Scientist: The target is a chemotaxis signal transduction protein from Alphaproteobacteria: MIADNANDPIEALTFDLHGETFALEAGLVREVLDLLPETAVPGAPPFVGAVINFRGRVIPLVDLRVAFELDAPPPTIDSRIVVIEHPLDGEPTLIGLRADKVHEVTAIDRAVTEDAPRVGLKWRADFIRFLARRNGDVIVIPDLEQIFAARGQTAVVTPLHPSQS

The starting design is a 90-residue minibinder: MEIVEIIAKVFEEVKKIEVEELLKKAENDGDPEEAVEYLKKALRKIVKKLLKEDGQDEDSVESIQSIIRFIIFMIRFYIFGKIRERERRQ

Structure prediction before any mutation:
Amino acid sequence: MIADNANDPIEALTFDLHGETFALEAGLVREVLDLLPETAVPGAPPFVGAVINFRGRVIPLVDLRVAFELDAPPPTIDSRIVVIEHPLDGEPTLIGLRADKVHEVTAIDRAVTEDAPRVGLKWRADFIRFLARRNGDVIVIPDLEQIFAARGQTAVVTPLHPSQS
Amino acid sequence: MEIVEIIAKVFEEVKKIEVEELLKKAENDGDPEEAVEYLKKALRKIVKKLLKEDGQDEDSVESIQSIIRFIIFMIRFYIFGKIRERERRQ
């Protein structure tokens, strides 16, 4: 069970993405950066289509909006890069995440969390760990493990051109 | 000289490997993860050769590991993206 005590708040970095508030556990976050020059990787999948130079290291720059099939408008002066550490194939890896604006680390009350609904949510429910409410606002906690696994991105969907048998 | 350029060159070599041929190998065991593992082994050799030809020394182990992890990350999305495209068409 991932359950800590139901009264233990989650310290989380909140940020905006596509007009919604997201949060990541603060322990995952290594640094918040101003915009850096991005280098596109020719022919790379859109989700992992660029890299940045972080203190002499080349790290991937990913955009969660792509995983959620949302449009990705150009960055603004508020845009930031959130550097996280996440295991890829069992190896700790630094990954930069695009954010439209980064807020502060704050406590999220676990007692007011709810599961993502399967229907009526504009975000992919299988990429959401849970939703939290704070001051009447909804905060989305993404499931980075599902998002970065790549395999669980196709739910049961009726395609426009259905497969034969 | 730039590690980014090395990553781009390696990924261009990956795209030359036909995904359908890799999926045929995986289909013998029924798991696309085996296609990923096959490609990871080939790419470790390619990356090692490219770094050695670029004059990188053995003290660049962290850079090599970083490049390998990034390429593996890209390969997963590339392979599973192709599988989803194939399923949508058929």
């Amino acid at each position: 069970m991932i359950a800590d005590n139901a009264n233990d708040p989650i310290e989380a970095l909140t940020f905006d993405l596509h007009g919604e508030t997201f949060a990541l556990e603060a322990g995952l976050v290594r640094e918040v950066l101003d915009l850096l020059p991005e280098t596109a990787v020719p022919g790379a999948p859109p989700f992992v289509g660029a890299v940045i130079n972080f203190r002499g290291r080349v790290i991937p720059l990913v955009d969660l909006r792509v995983a959620f099939e949302l449009d990705a408008p150009p960055p603004t002066i508020d845009s930031r890069i959130v550097v996280i550490e996440h295991p890829l194939d069992g190896e700790p890896t630094l990954i930069g995440l695009r954010a439209d604006k980064v807020h502060e680390v704050t406590a999220i009350d676990r007692a007011v969390t709810e599961d993502a609904p399967r229907v009526g949510l504009k975000w992919r429910a299988d990429f959401i760990r849970f939703l939290a409410r704070r001051n009447g606002d909804v905060i989305v906690i993404p499931d980075l493990e599902q998002i970065f696994a790549a395999r669980g991105q196709t739910a049961v969907v009726t395609p426009l051109h259905p497969s034969q048998s | 000289m730039e590690i980014v350029e090395i990553i781009a060159k390696v990924f261009e070599e990956v795209k030359k490997i036909e995904v359908e041929e890799l999926l045929k190998k995986a289909e013998n065991d029924g798991d696309p993860e085996e296609a990923v593992e096959y490609l990871k082994k080939a790419l470790r050799k390619i990356v090692k050769k490219l770094l050695k030809e670029d004059g990188q020394d053995e003290d660049s182990v962290e850079s090599i590991q970083s490049i390998i992890r990034f390429i593996i990350f890209m390969i997963r999305f590339y392979i599973f993206g192709k599988i989803r495209e194939r399923e949508r068409r058929q």

Where do they meet?

Colleague: Mainly on a hydrophobic stretch of the target's strands and loops, including V41, V48, V51, V58, P60 and F148, bordered by charged D89, E91 and R151. The binder covers it with helices 1 and 3, while helix 2 reaches the rim. All structures and binding effects here come from evaluating computer-built interfaces, not from measurement.

Scientist: Each design is compared with the parent, the best so far. The binder's R69, in helix 3, lies against target E91 and T93. Does R69Y disrupt association?

Colleague: Yes, association is predicted to suffer, so R69 stays. The variant has no reliable pose. A flexible, positive side chain may suit this acidic edge better than a rigid ring.

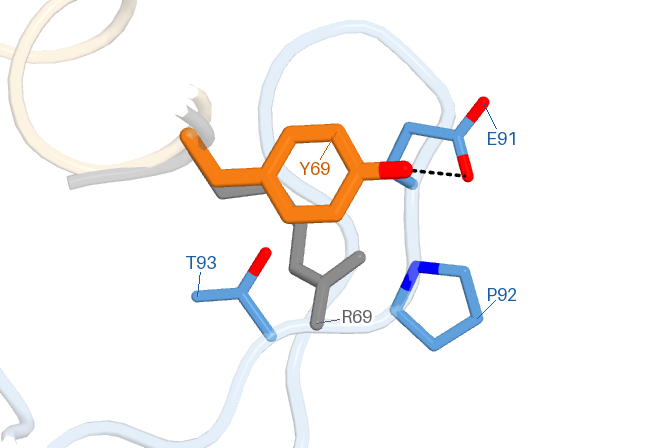
R69Y beside target E91, P92 and T93, with the old side chain gray, the new one orange and target residues blue. Throughout, dashed lines are the polar contacts of just the one model drawn; some don't hold up in repeat predictions, and the text doesn't count them.

Scientist: The binder's E33, in helix 2, forms a salt bridge with target R151. What would you expect from E33W?

Colleague: Expect weaker binding, so the parent stands. No convincing arrangement emerges, perhaps because tryptophan cannot replace the charge pairing.

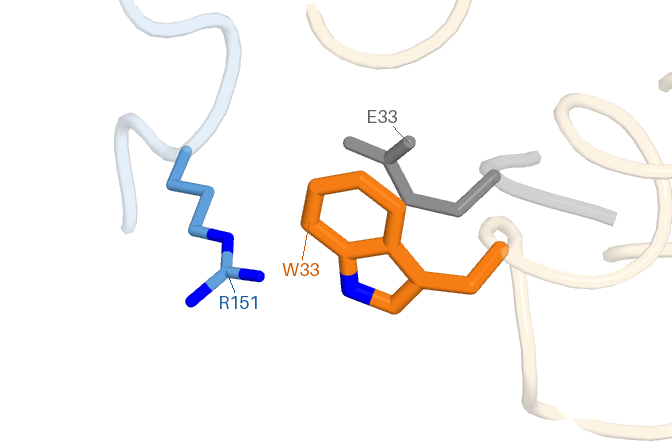
E33W beside target R151.

Scientist: E87, near the end of binder helix 3, has no steady target contact. Does E87K leave binding better or worse?

Colleague: Worse, by prediction, and it is dropped. Its placement becomes uncertain, and the contacts don't explain why.

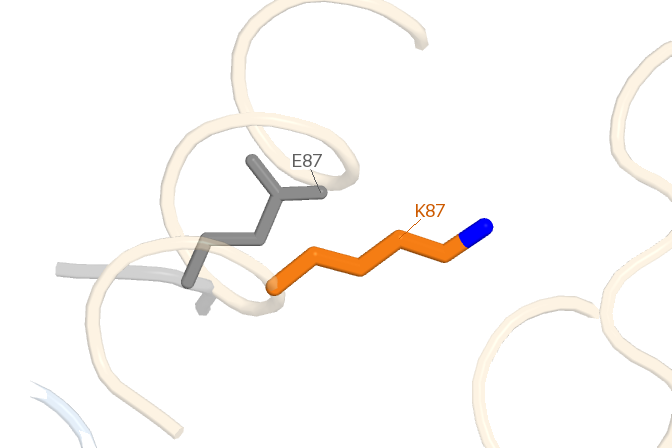
E87K laid onto the parent's pose, with no target residue close enough to draw.

Scientist: Its neighbor R88 also lacks a lasting contact. Tell me if R88G compromises binding.

Colleague: No, modelled binding is intact, but without a gain the swap isn't kept. Glycine makes no steady contact either, so this side chain seems dispensable.

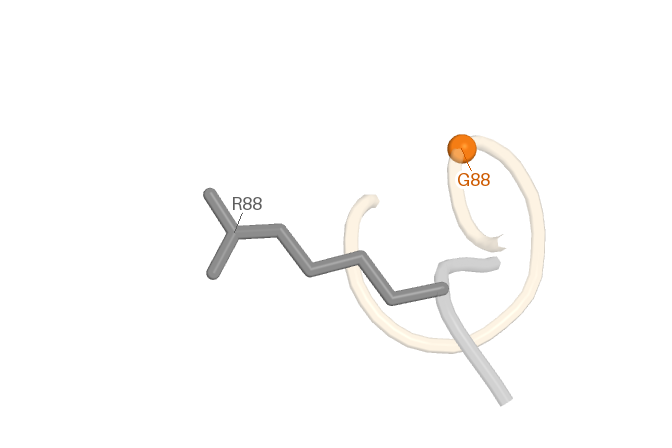
R88G with the parent laid onto the new pose and no target residue near enough to show.

Scientist: In binder helix 1, V4 rests on target T39 and V51. Does V4T undermine what the parent does well?

Colleague: No, it keeps pace in the predictions, and V4 remains. Threonine hydrogen-bonds to T39 and also reaches target N53 and V58, while binder R76 loses a hydrogen bond. The gains and losses may cancel.

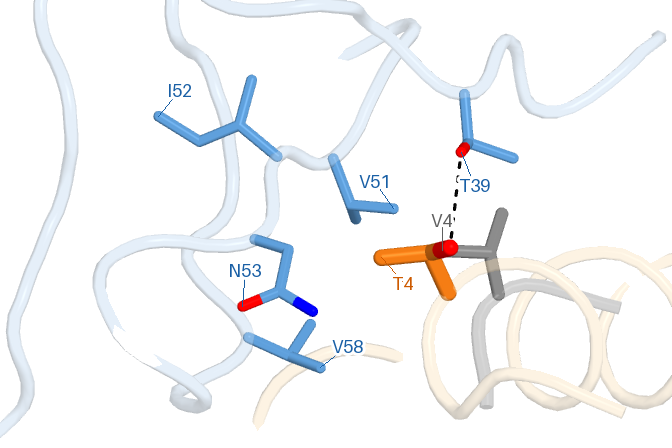
V4T among target T39, V51, N53 and V58.

Scientist: F11, also in binder helix 1, covers the target loop at G43, A44 and P45. Does F11M improve binding?

Colleague: No, it is predicted to bind worse, and F11 stays. The variant has no dependable pose. The loop probably suits a broad, flat ring better than a flexible chain.

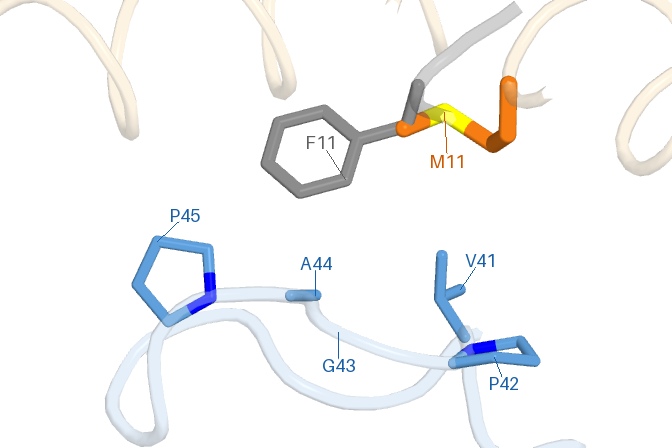
F11M laid onto the parent's pose, by target V41 through P45.

Scientist: The binder's E62, early in helix 3, makes no steady contact. Does E62A disrupt association?

Colleague: No, computed association is essentially unaffected, and the parent stands. Alanine also stays clear of the target, suggesting this position contributes little.

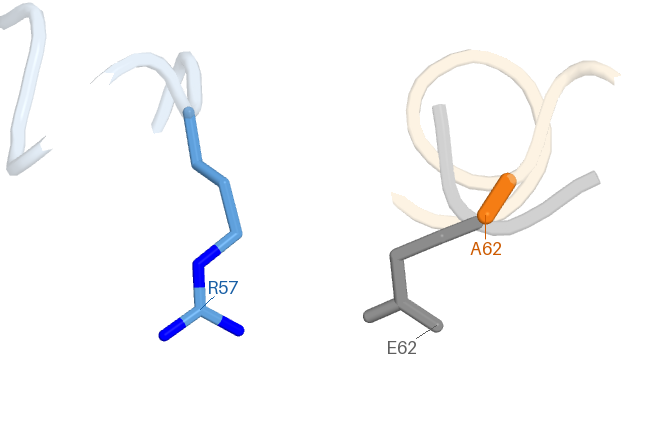
E62A near target R57.

Scientist: R84, late in binder helix 3, hydrogen-bonds to the backbone of target A150 and leans on Q153 and T154. What would you expect from R84V?

Colleague: Weaker binding, likely, so R84 stays. The pose is left in doubt. Valine has neither arginine's reach nor its side-chain hydrogen-bond donors, which may explain the loss.

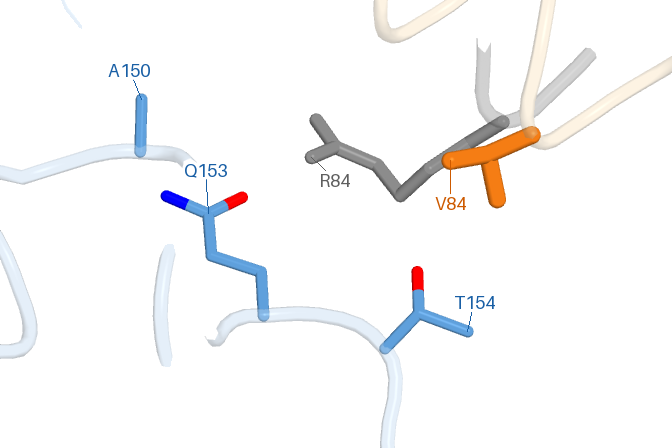
R84V laid onto the parent's pose, near target A150, Q153 and T154.

Scientist: The binder's F70, midway along helix 3, sits on target V41, V51 and P60. Is F70I better or worse?

Colleague: Better in the model, and it becomes the parent. The binder shifts, with I70 against target V58 and P60. Binder F11 moves from P45 to V41, R69 reaches L88, and R76 trades its hydrogen bond to A149 for a salt bridge with D89. The smaller hydrophobic side chain seems to let the helix settle differently.

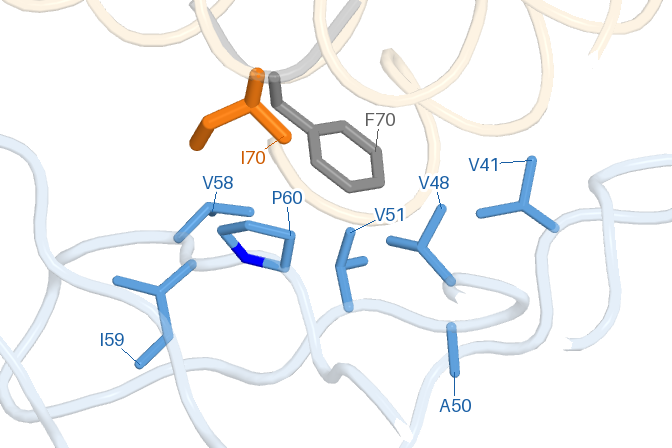
F70I among target V41, V51, V58 and P60.

Scientist: P32, in the binder loop before helix 2, has no regular target contact. Does P32I compromise binding?

Colleague: It doesn't; it strengthens predicted binding and joins F70I in the parent. Isoleucine only grazes target R151, while binder R84 gains a salt bridge with target E69. So little direct contact hardly explains the gain; removing proline may let the loop adjust.

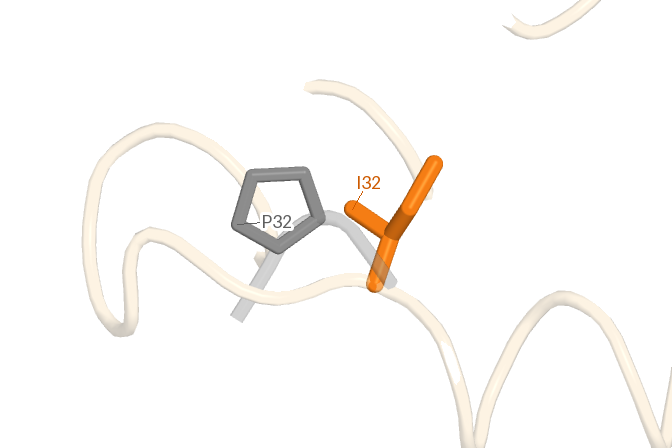
P32I, with no target residue within drawing distance.

Scientist: F77, in binder helix 3, nestles among target P45, F47, F148, A150 and Q153. Does F77H undermine that?

Colleague: No, computed binding holds level, so F77 is retained. Histidine keeps most of that packing and hydrogen-bonds to the backbone of F148, though binder R84 loses its salt bridge. A flat ring may be what matters here.

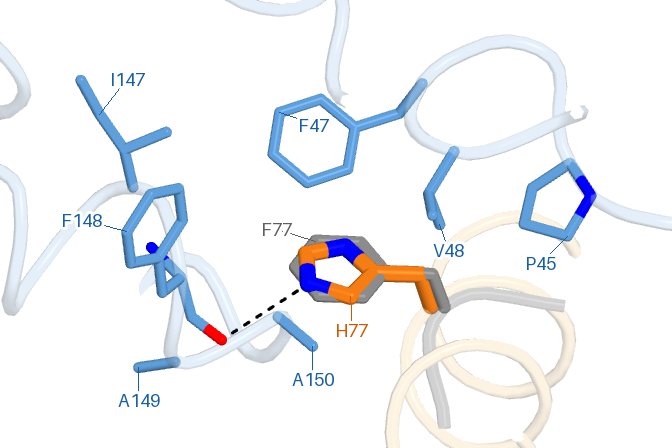
F77H among target P45, F47, F148 and A150.

Scientist: In this parent, binder V4 touches target T39, V51, N53 and V58. Does V4T raise binding here?

Colleague: No, predicted binding stays about the same, and valine remains. Threonine again hydrogen-bonds to T39, and it adds contact with target I52. The new bond may only repay the cost of taking a hydroxyl out of water.

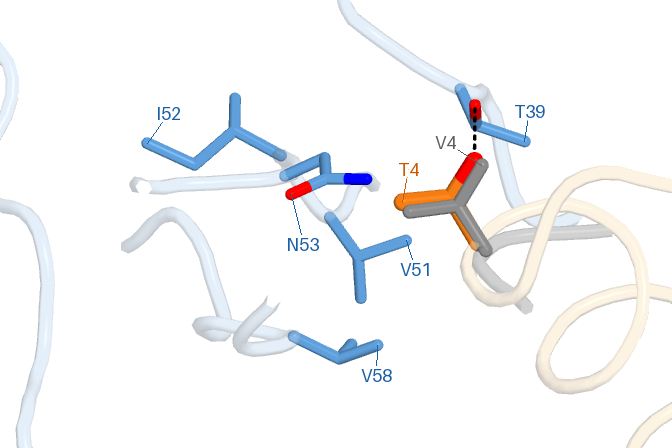
V4T beside target T39, V51, I52, N53 and V58.

Scientist: The binder's I70 lies on target V58 and P60. Does I70K disrupt association?

Colleague: Yes, in the predictions, so I70 stays. Lysine keeps those contacts and hydrogen-bonds to the backbone of V58, but brings its positive charge near target R57. Binder V4, A8 and F73 also lose some packing. Repulsion and burial of a charge probably outweigh the new bond.

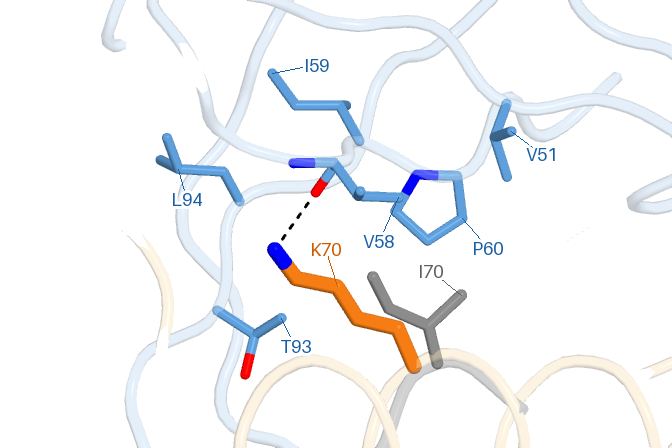
I70K near target V51, V58, P60 and T93.

Scientist: S66, in binder helix 3, initially hydrogen-bonded to the backbone of target V58, but has no steady contact in this parent. What would you expect from S66L?

Colleague: Expect stronger binding, probably, and this design is the new parent. Leucine settles against V58, and binder R69 regains contact with target T93. It likely extends the hydrophobic surface beside I70, a helical turn away.

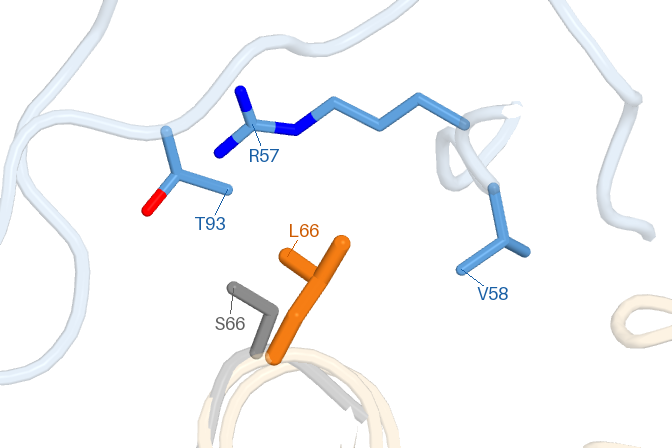
S66L by target R57, V58 and T93.

Scientist: I72, in binder helix 3, only brushes target D89. Is I72S better or worse?

Colleague: Worse, as modelled, and it is set aside. Serine brushes D89 too, but binder L66 loses target V58 and F77 loses V48. Isoleucine may help hold the helix in place, an indirect role.

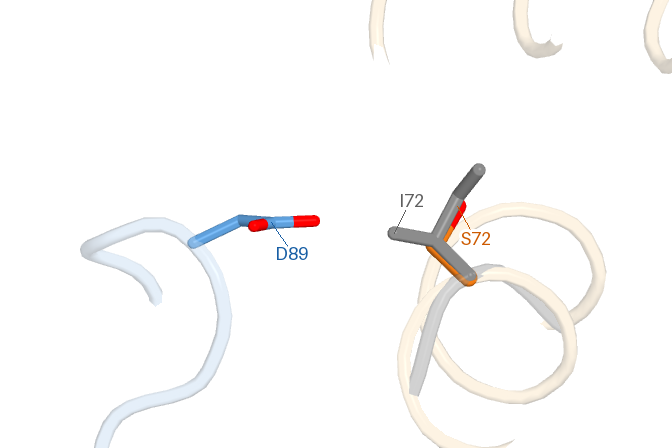
I72S near target D89.

Scientist: The binder's A8, in helix 1, touches target V41. Does A8W compromise binding?

Colleague: Yes, predicted binding is compromised, so A8 stays. Tryptophan touches both V41 and P42, so added contact is not enough. Its bulk may fit poorly against that loop.

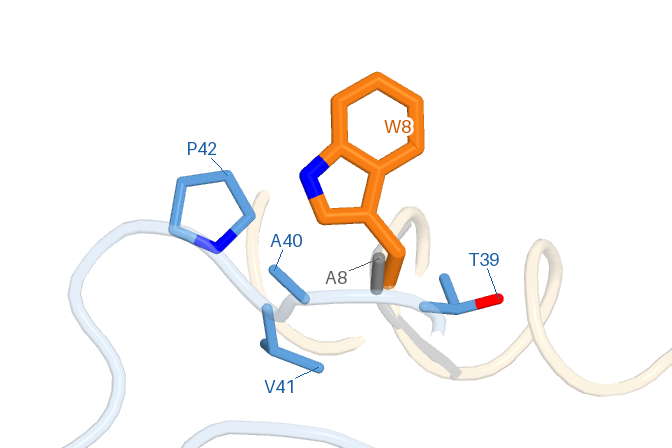
A8W against target T39, A40, V41 and P42.

Scientist: Which design is best overall?

Colleague: P32I/S66L/F70I, with a confidently modelled interface and far better predicted binding than the start: MEIVEIIAKVFEEVKKIEVEELLKKAENDGDIEEAVEYLKKALRKIVKKLLKEDGQDEDSVESIQLIIRIIIFMIRFYIFGKIRERERRQ

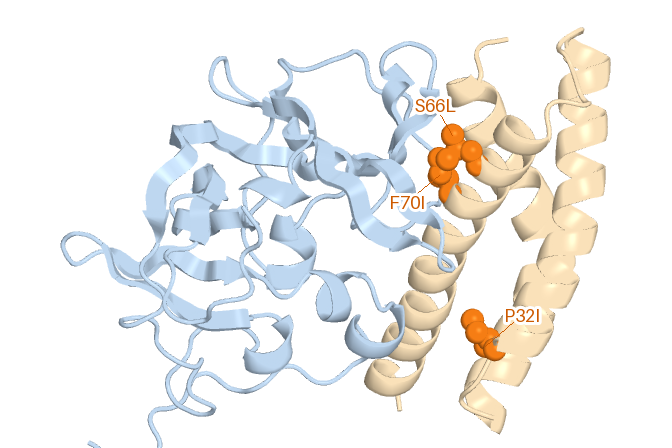
The final complex, with the target pale blue, the binder pale orange and side chains that differ from the start as orange spheres.

Scientist: So what does this target want from a binder?

Colleague: The predictions favor a hydrophobic center. Binder L66 and I70 put branched aliphatic side chains on the target's V58 and P60 patch, with F73 and M74 continuing the surface, though those two are never swapped. Binder position 11 favors phenylalanine over methionine, 77 accepts phenylalanine or histidine, 4 takes valine or threonine, and 8 does better small.

At the rim, the predictions favor long, charged binder side chains: K40 and R76 pair with target D89, R69 lies by E91, and R84 reaches E69 and Q153. They also favor keeping binder E33, I72 and E87, and isoleucine over proline at 32, though direct contacts in the final design explain little of that. They argue against a positive charge at 70, near target R57, bulk at 8, and trading the charges at 33, 69 or 84 for hydrophobic side chains.